Interviewer: The surface this binder covers is a largely hydrophobic patch of loops and strand edges on a DUF538 domain-containing protein from land plants. The binder is a 92-residue minibinder.

The target sequence is: MAEKQGAIVKKGHEEGLKMATSLLEEFGLPLGLLPLANVIEVGFVRATGYMWIMQEKKVEHDFKMISKLVGYSCDINGYIEKKRIKKLSGVKAKEFMMWPPVSEIKVDEAAPGKIHFKSLAGITKTFPVEAFALGQ

The starting binder is: GINLKELKKRIKNLNPYLRMGLISFARHVKIYTKEELEEPFKESFKMARKKGISFEEVEKGFDEAFELMIEEGIEMAEEIRELFKEVYKEEN

Co-folded model of the target and the binder:
Amino acid sequence: MAEKQGAIVKKGHEEGLKMATSLLEEFGLPLGLLPLANVIEVGFVRATGYMWIMQEKKVEHDFKMISKLVGYSCDINGYIEKKRIKKLSGVKAKEFMMWPPVSEIKVDEAAPGKIHFKSLAGITKTFPVEAFALGQ
Amino acid sequence: GINLKELKKRIKNLNPYLRMGLISFARHVKIYTKEELEEPFKESFKMARKKGISFEEVEKGFDEAFELMIEEGIEMAEEIRELFKEVYKEEN
Repeated sequence: MAEKQGAIVKKGHEEGLKMATSLLEEFGLPLGLLPLANVIEVGFVRATGYMWIMQEKKVEHDFKMISKLVGYSCDINGYIEKKRIKKLSGVKAKEFMMWPPVSEIKVDEAAPGKIHFKSLAGITKTFPVEAFALGQ
Repeated sequence: GINLKELKKRIKNLNPYLRMGLISFARHVKIYTKEELEEPFKESFKMARKKGISFEEVEKGFDEAFELMIEEGIEMAEEIRELFKEVYKEEN
């Protein structure tokens, strides 16, 4: 894929998770935002911010502070930048019987204790950033 | 899209948890294919069992949403209604 050209790639769970976590840290996103399991590989293109994550099985994670179940597919991709992931694919957040795909995640610049999840339908939900801290 | 103000009026006497689910359905239905809606419809009956909501009440709520979609000229409304009826029969 042309989007992956020039990427740094880490293979295996330990190295992949380490890279994903360090990208979240570098770009000012909460470290528990992507609770990956069984990572096959993680890639990142510094020139464009394109990032992809391959894992063996989908993960459903319960963010208990906010009572939100979030699904992470086997193939997650998007563009990571300061305090934001855009054009996100492979993440969906449960709303009752619906699982709207998340297209963007952004830490608020003016109120950095808040994080915004925007669905593919354009609907935004706001949560405290600490709900996504490592270990939550 | 779907007129959420009108939907809220039509479903105001239904179970509160079901009402919130119907609003979520109305907000997001446009980004789903018909085939992708089978699982959400199955989940609605699973939710109803957990919350003590009758399947008749679930059906009534979705019927209000489908009627509103039809009134607003949403093309896939009839197909989605038929899929819901099929899932309803399977779950009962």

How do they meet?

Designer: The binder's second helix lies along the target's loop from Glu95 to Pro101 and reaches its Leu120, Ala121 and Ile123. The third and fourth helices meet the target's Met97, and the third also meets Met98. Every structure and binding effect here is a computed prediction, not a measurement. Each step makes substitutions in the parent, the best design so far, and residues numbered above 92 are always the target's.

Interviewer: Does changing histidine 28 to aspartate enhance predicted affinity over the parent?

Designer: No, it is greatly diminished. The binder's His28 rests against the target's Pro100 and Ile123, while the variant has no reliable placement. Aspartate probably puts a charge among nonpolar groups that cannot compensate for its lost water.

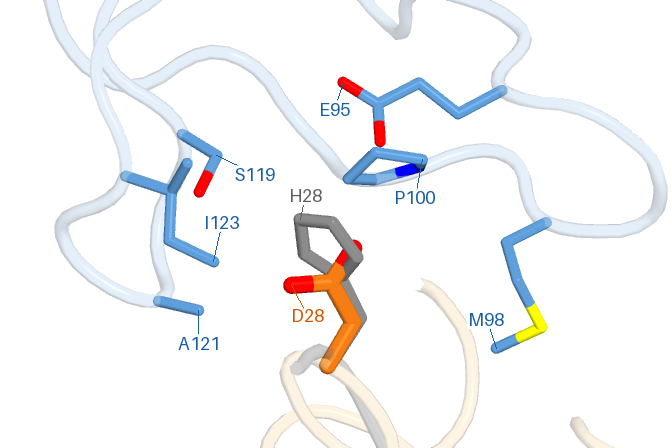
Histidine 28 to aspartate, laid onto the parent's pose near Pro100 and Ile123, with the old side chain gray, the new one orange and target residues blue. Dashes in these pictures mark polar contacts in a single prediction; the description keeps to bonds found in a majority of the models.

Interviewer: Is leucine 22 to phenylalanine, with arginine 27 to histidine, expected to enhance or reduce affinity?

Designer: It is expected to reduce it. Leu22 only grazes the target's Met97, and Arg27 lies against Ile123, near the similarly charged Lys125. Histidine should ease that repulsion, yet the pair yields no convincing complex. Either substitution could be responsible.

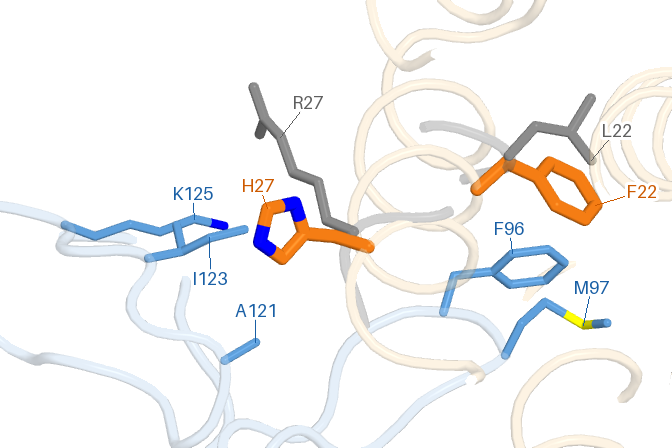
Leucine 22 to phenylalanine and arginine 27 to histidine, with the target's Met97, Ile123 and Lys125.

Interviewer: If proline 40 to glutamate were built, would it beat the parent at binding?

Designer: Probably not; it is predicted to fall far short. Pro40, in the third helix, touches the target's Met98, and with glutamate the binding arrangement becomes uncertain. A carboxylate is likely a poor neighbour for that greasy side chain.

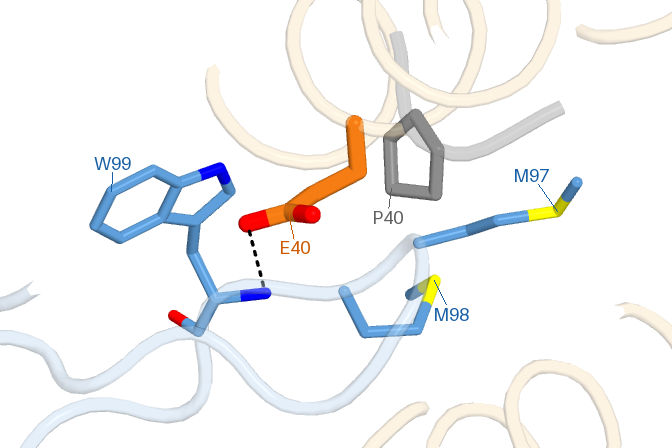
Proline 40 to glutamate, beside the target's Met97, Met98 and Trp99.

Interviewer: What do methionine 20 to isoleucine and histidine 28 to phenylalanine together do to complex formation?

Designer: They are predicted to leave it about the same, so the parent stays. Ile20 keeps the contact with the target's Phe96, and Phe28 adds Glu95, Met98 and Ala121 to histidine's partners. However, Ser24 loses its hydrogen bond to Glu95, Ile31 leaves Leu120, and Ser44 leaves Met97. The gains and losses may cancel.

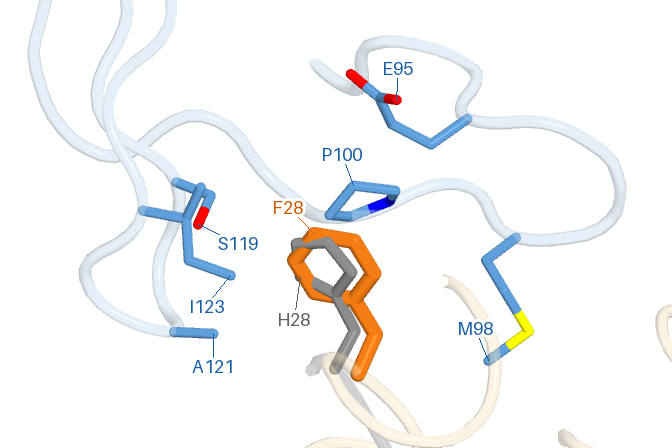
Histidine 28 to phenylalanine, among the target's Glu95, Met98, Pro100, Ala121 and Ile123.

Interviewer: Does lysine 30 to leucine, with phenylalanine 62 to isoleucine, enhance predicted affinity?

Designer: No, it drops sharply. In the parent, Lys30 meets the target's Ala121 and Phe62 reaches Met97 from the fourth helix. The variant finds no dependable pose. Losing the ring might weaken support for Met97, but the two effects cannot be separated.

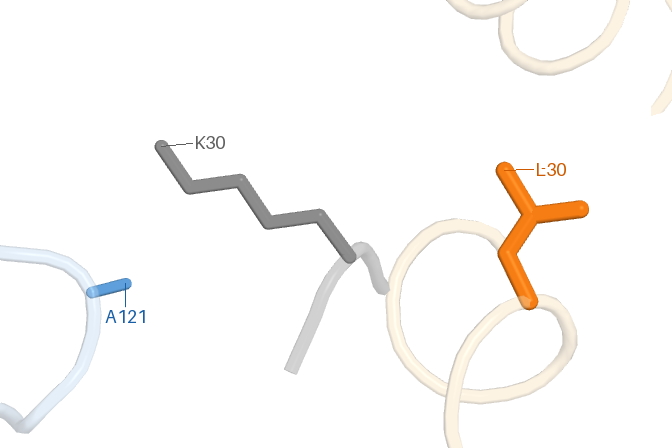
Lysine 30 to leucine, laid onto the parent's pose beside the target's Ala121.

Interviewer: Should we expect arginine 27 to glutamine, with tyrosine 32 to phenylalanine, to raise or lower affinity?

Designer: The pair is expected to raise it, and becomes the parent. Gln27 keeps the contact with the target's Ile123 without bringing a positive charge near Lys125. Phe32, in a binder loop, stays against Met98 but gives up tyrosine's hydrogen bond to the Trp99 backbone. Relief of repulsion is a plausible reason, though neither substitution is tested alone.

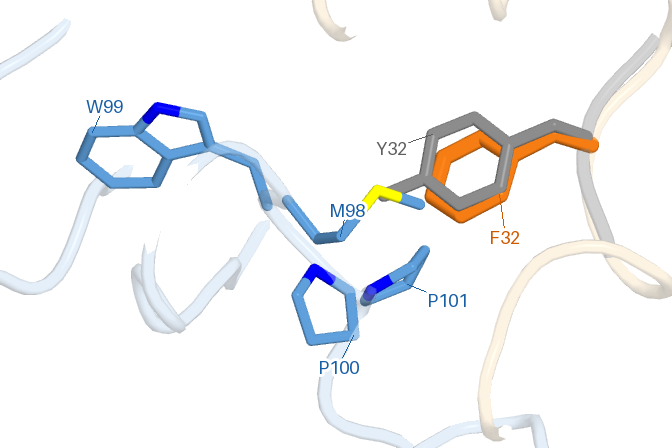
Tyrosine 32 to phenylalanine, with the target's Met98, Trp99, Pro100 and Pro101.

Interviewer: Would a variant with phenylalanine 25 to aspartate outdo this parent?

Designer: Probably not; predicted binding is far weaker. Phe25 presses against the target's Met98, and without it no trustworthy complex emerges. Aspartate removes a broad nonpolar face and introduces a charge, both likely costly beside methionine.

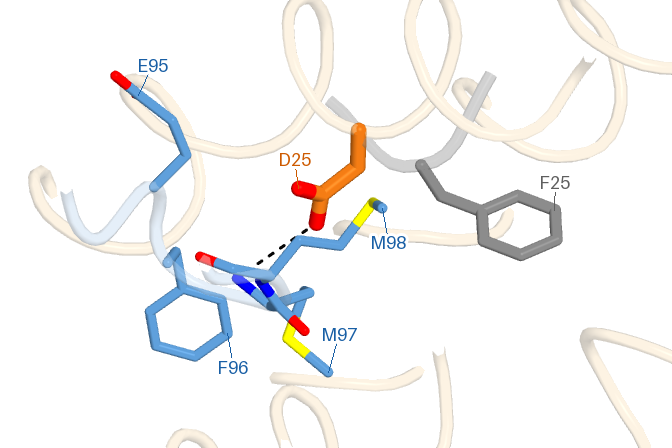
Phenylalanine 25 to aspartate, near the target's loop from Glu95 to Met98.

Interviewer: Predict the effect of serine 24 to valine on complex formation.

Designer: It is predicted to be favoured, and valine is carried forward. Ser24 makes a hydrogen bond to the backbone of the target's Glu95, whereas Val24 nestles against Glu95, Phe96 and Met98. His28 also gains contact with Met98. A compact nonpolar side chain seems worth more here than the hydrogen bond.

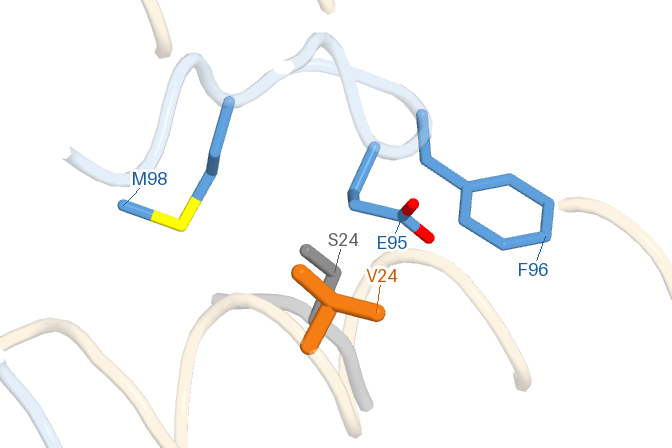
Serine 24 to valine, against the target's Glu95, Phe96 and Met98.

Interviewer: Does the variant with glutamine 27 to glutamate and leucine 37 to arginine show higher predicted affinity?

Designer: No, much lower. Gln27 sits against the target's Ile123, and Leu37, in the third helix, just brushes Met98. The variant cannot be placed with confidence. Glutamate might attract Lys125, but both substitutions put charge near hydrophobic residues, and either could do the damage.

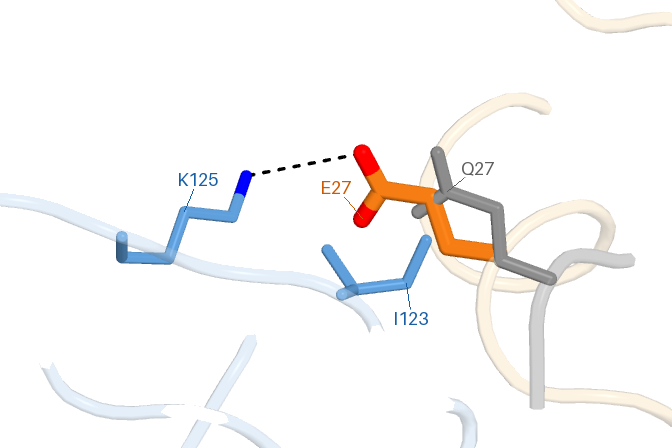
Glutamine 27 to glutamate, near the target's Ile123 and Lys125.

Interviewer: Is leucine 22 to phenylalanine, on its own, expected to strengthen or weaken binding?

Designer: It is expected to weaken it. Leucine's faint contact with the target's Met97 gives way to a ring with no consistent target partner. Phe32 picks up Trp99 and Pro100, while His28 loses Met98. The extra bulk may shift the binder's helices without adding useful surface.

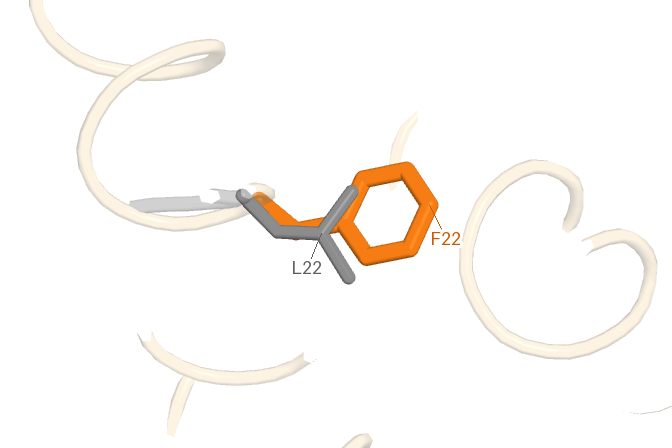
Leucine 22 to phenylalanine, with no target residue close enough to be drawn.

Interviewer: Assuming histidine 28 to asparagine were built, would it bind better than the parent?

Designer: Probably not; it is predicted to fall short. In this parent, His28 touches the target's Met98, Pro100, Ala121 and Ile123 and forms a hydrogen bond with Ser119. Asn28 retains only Met98 and Pro100. It appears too small to span the two target segments.

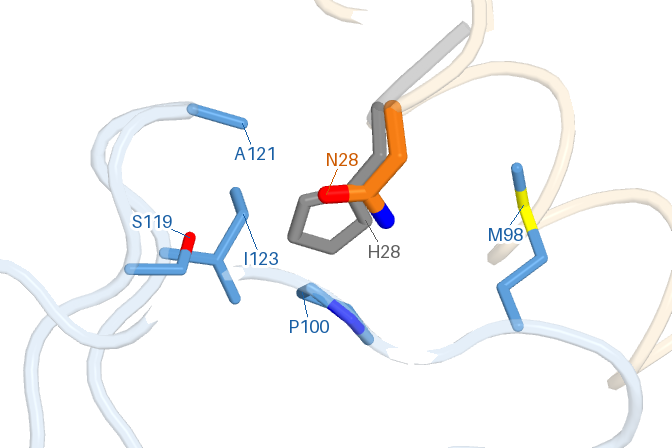
Histidine 28 to asparagine, with the target's Met98, Pro100, Ser119, Ala121 and Ile123.

Interviewer: How does methionine 20 to isoleucine, alone, affect complex formation?

Designer: Complex formation is predicted to be disfavoured. Both side chains reach the target's Phe96, but the binder's Ser44 loses Met97. Flexible methionine may fit the ring better than branched isoleucine, although the contacts say little about why.

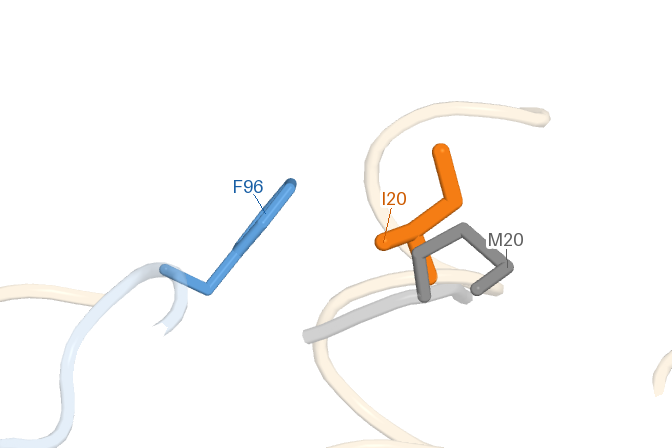
Methionine 20 to isoleucine, beside the target's Phe96.

Interviewer: Is predicted affinity enhanced by methionine 20 to phenylalanine with glutamate 43 to lysine?

Designer: No, it is severely diminished. Phe20 still meets the target's Phe96 and Lys43 still meets Met97, but Glu43's salt bridge with Lys94 is gone. Val24 also loses Phe96, and Ser44 loses Met97. The charge reversal and the bulkier ring could both contribute.

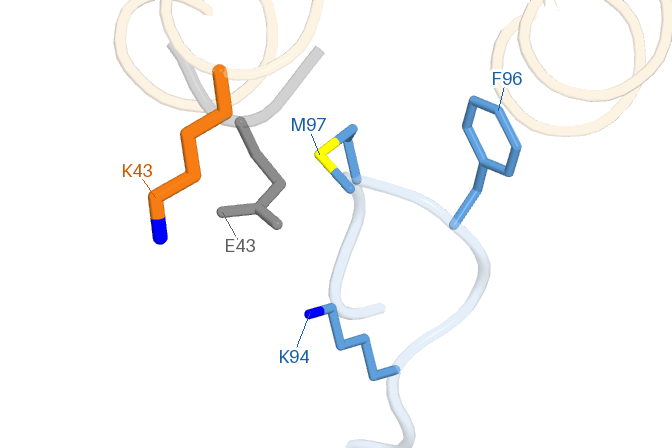
Glutamate 43 to lysine, with the target's Lys94, Phe96 and Met97.

Interviewer: Is proline 40 to isoleucine, with glutamate 43 to arginine, expected to enhance or reduce affinity?

Designer: It is expected to reduce it greatly. Ile40 contacts the target's Met98 more firmly than proline does in this parent, and Arg43 keeps Met97, but the bridge to Lys94 disappears. Ile31 trades Leu120 for Pro101, Phe32 gains Pro100, and His28 loses Met98. A positive charge at 43 is again suspect, but again not isolated.

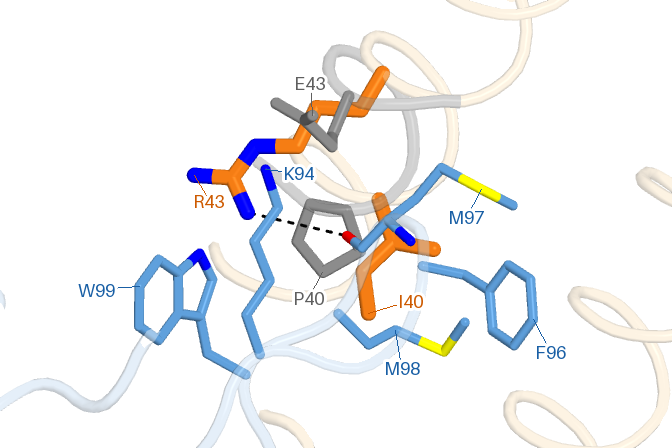
Proline 40 to isoleucine and glutamate 43 to arginine, with the target's Lys94, Met97 and Met98.

Interviewer: Would tyrosine 17 to phenylalanine, with isoleucine 31 to valine, beat the parent if built?

Designer: Most likely, yes, according to the prediction, and both are kept. Phe17 stays against the target's Phe96, and Val31 against Leu120 and Ala121. His28 loses its hydrogen bond to Ser119, and Ser44 loses Met97. Trimming a hydroxyl and a methyl may let the helix settle better, but the contacts do not explain the gain.

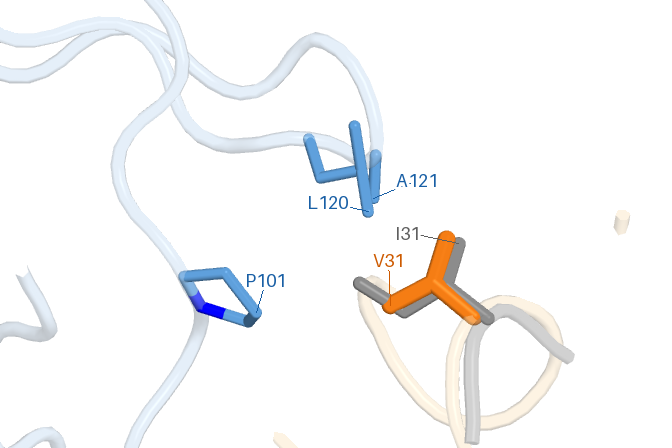
Isoleucine 31 to valine, near the target's Pro101, Leu120 and Ala121.

Interviewer: Predict what histidine 28 to phenylalanine does by itself to complex formation.

Designer: It is predicted to be strongly disfavoured. Phe28 keeps histidine's partners and adds the target's Glu95, and Phe32 gains Trp99. Yet Val24 loses Met98, and the binder's Met47 loses Phe96. The larger ring may displace its neighbours. It was tolerated alongside Ile20 in the starting design, so its effect seems to depend on its surroundings.

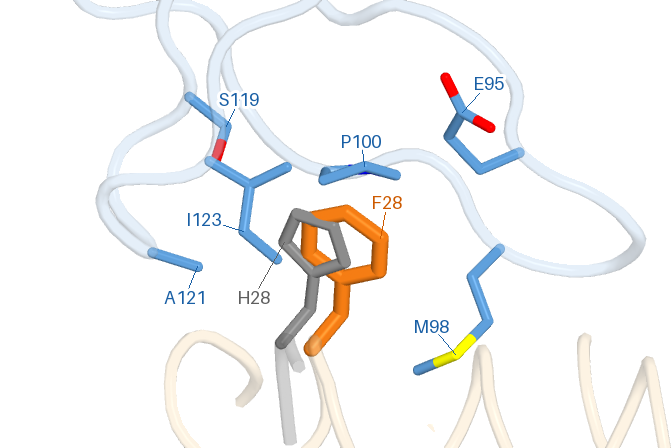
Histidine 28 to phenylalanine, with the target's Glu95, Met98, Pro100, Ala121 and Ile123.

Interviewer: Does glycine 21 to methionine give enhanced predicted affinity?

Designer: Yes, and it becomes the parent. Gly21 hardly reaches the target's Phe96 and Met97, while Met21 lies against both. The binder's Phe25 and Phe62 also gain contact with Met97. Methionine probably fills a gap, and it generally suits a helix better than glycine does.

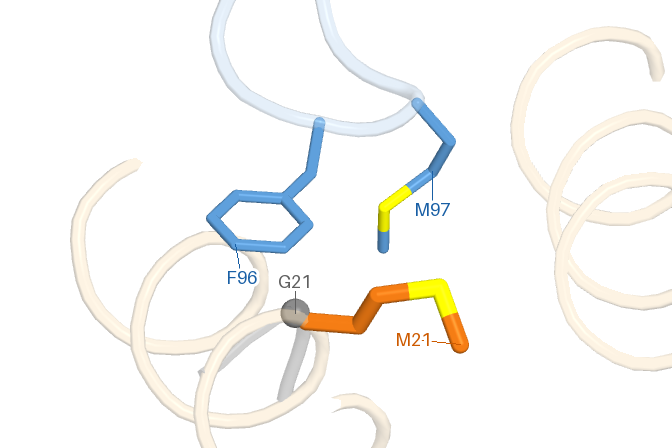
Glycine 21 to methionine, against the target's Phe96 and Met97.

Interviewer: Which design is best overall?

Designer: That last one, with a confidently modelled interface and far better predicted binding than the start. It carries the substitutions to Phe17, Met21, Val24, Gln27, Val31 and Phe32.

Its sequence is: GINLKELKKRIKNLNPFLRMMLIVFAQHVKVFTKEELEEPFKESFKMARKKGISFEEVEKGFDEAFELMIEEGIEMAEEIRELFKEVYKEEN

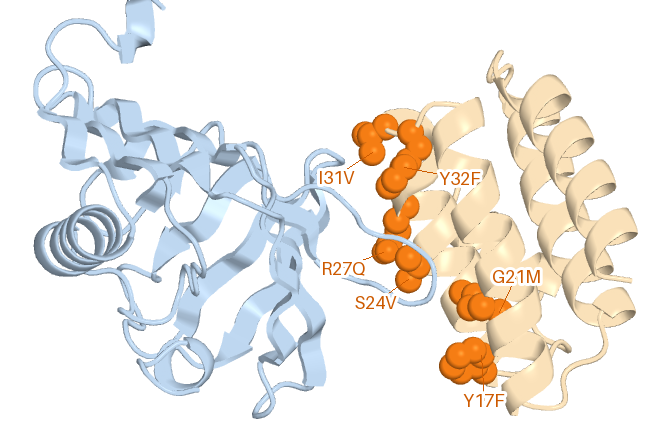
The final complex, with the target pale blue, the binder pale orange and side chains that differ from the start as orange spheres.

Interviewer: What does this target want from a binder?

Designer: The predictions favour a close-fitting nonpolar surface around the target's Phe96, Met97 and Met98. The binder's Phe17 and Met20 cover Phe96, Met21 and Met47 span Phe96 and Met97, and Phe62 supports Met97. Val24, Phe25 and Phe32 surround Met98. The clearest individual gains come from hydrophobic side chains replacing the small residues at 21 and 24.

Toward the target's Pro100 and Ile123, histidine at 28 is favoured over aspartate, asparagine and, in the later design, phenylalanine. Neutral Gln27 beside Ile123 and compact Val31 beside Leu120 and Ala121 also fit, though each arrives with another substitution. Glutamate is worth keeping at 43, where it can pair with Lys94.

The predictions argue against acidic side chains at 25, 28 and 40, phenylalanine at 22, isoleucine at 20 and, less certainly, positive charge at 43. Added bulk appears to help where it fills a gap and leaves the neighbouring contacts in place.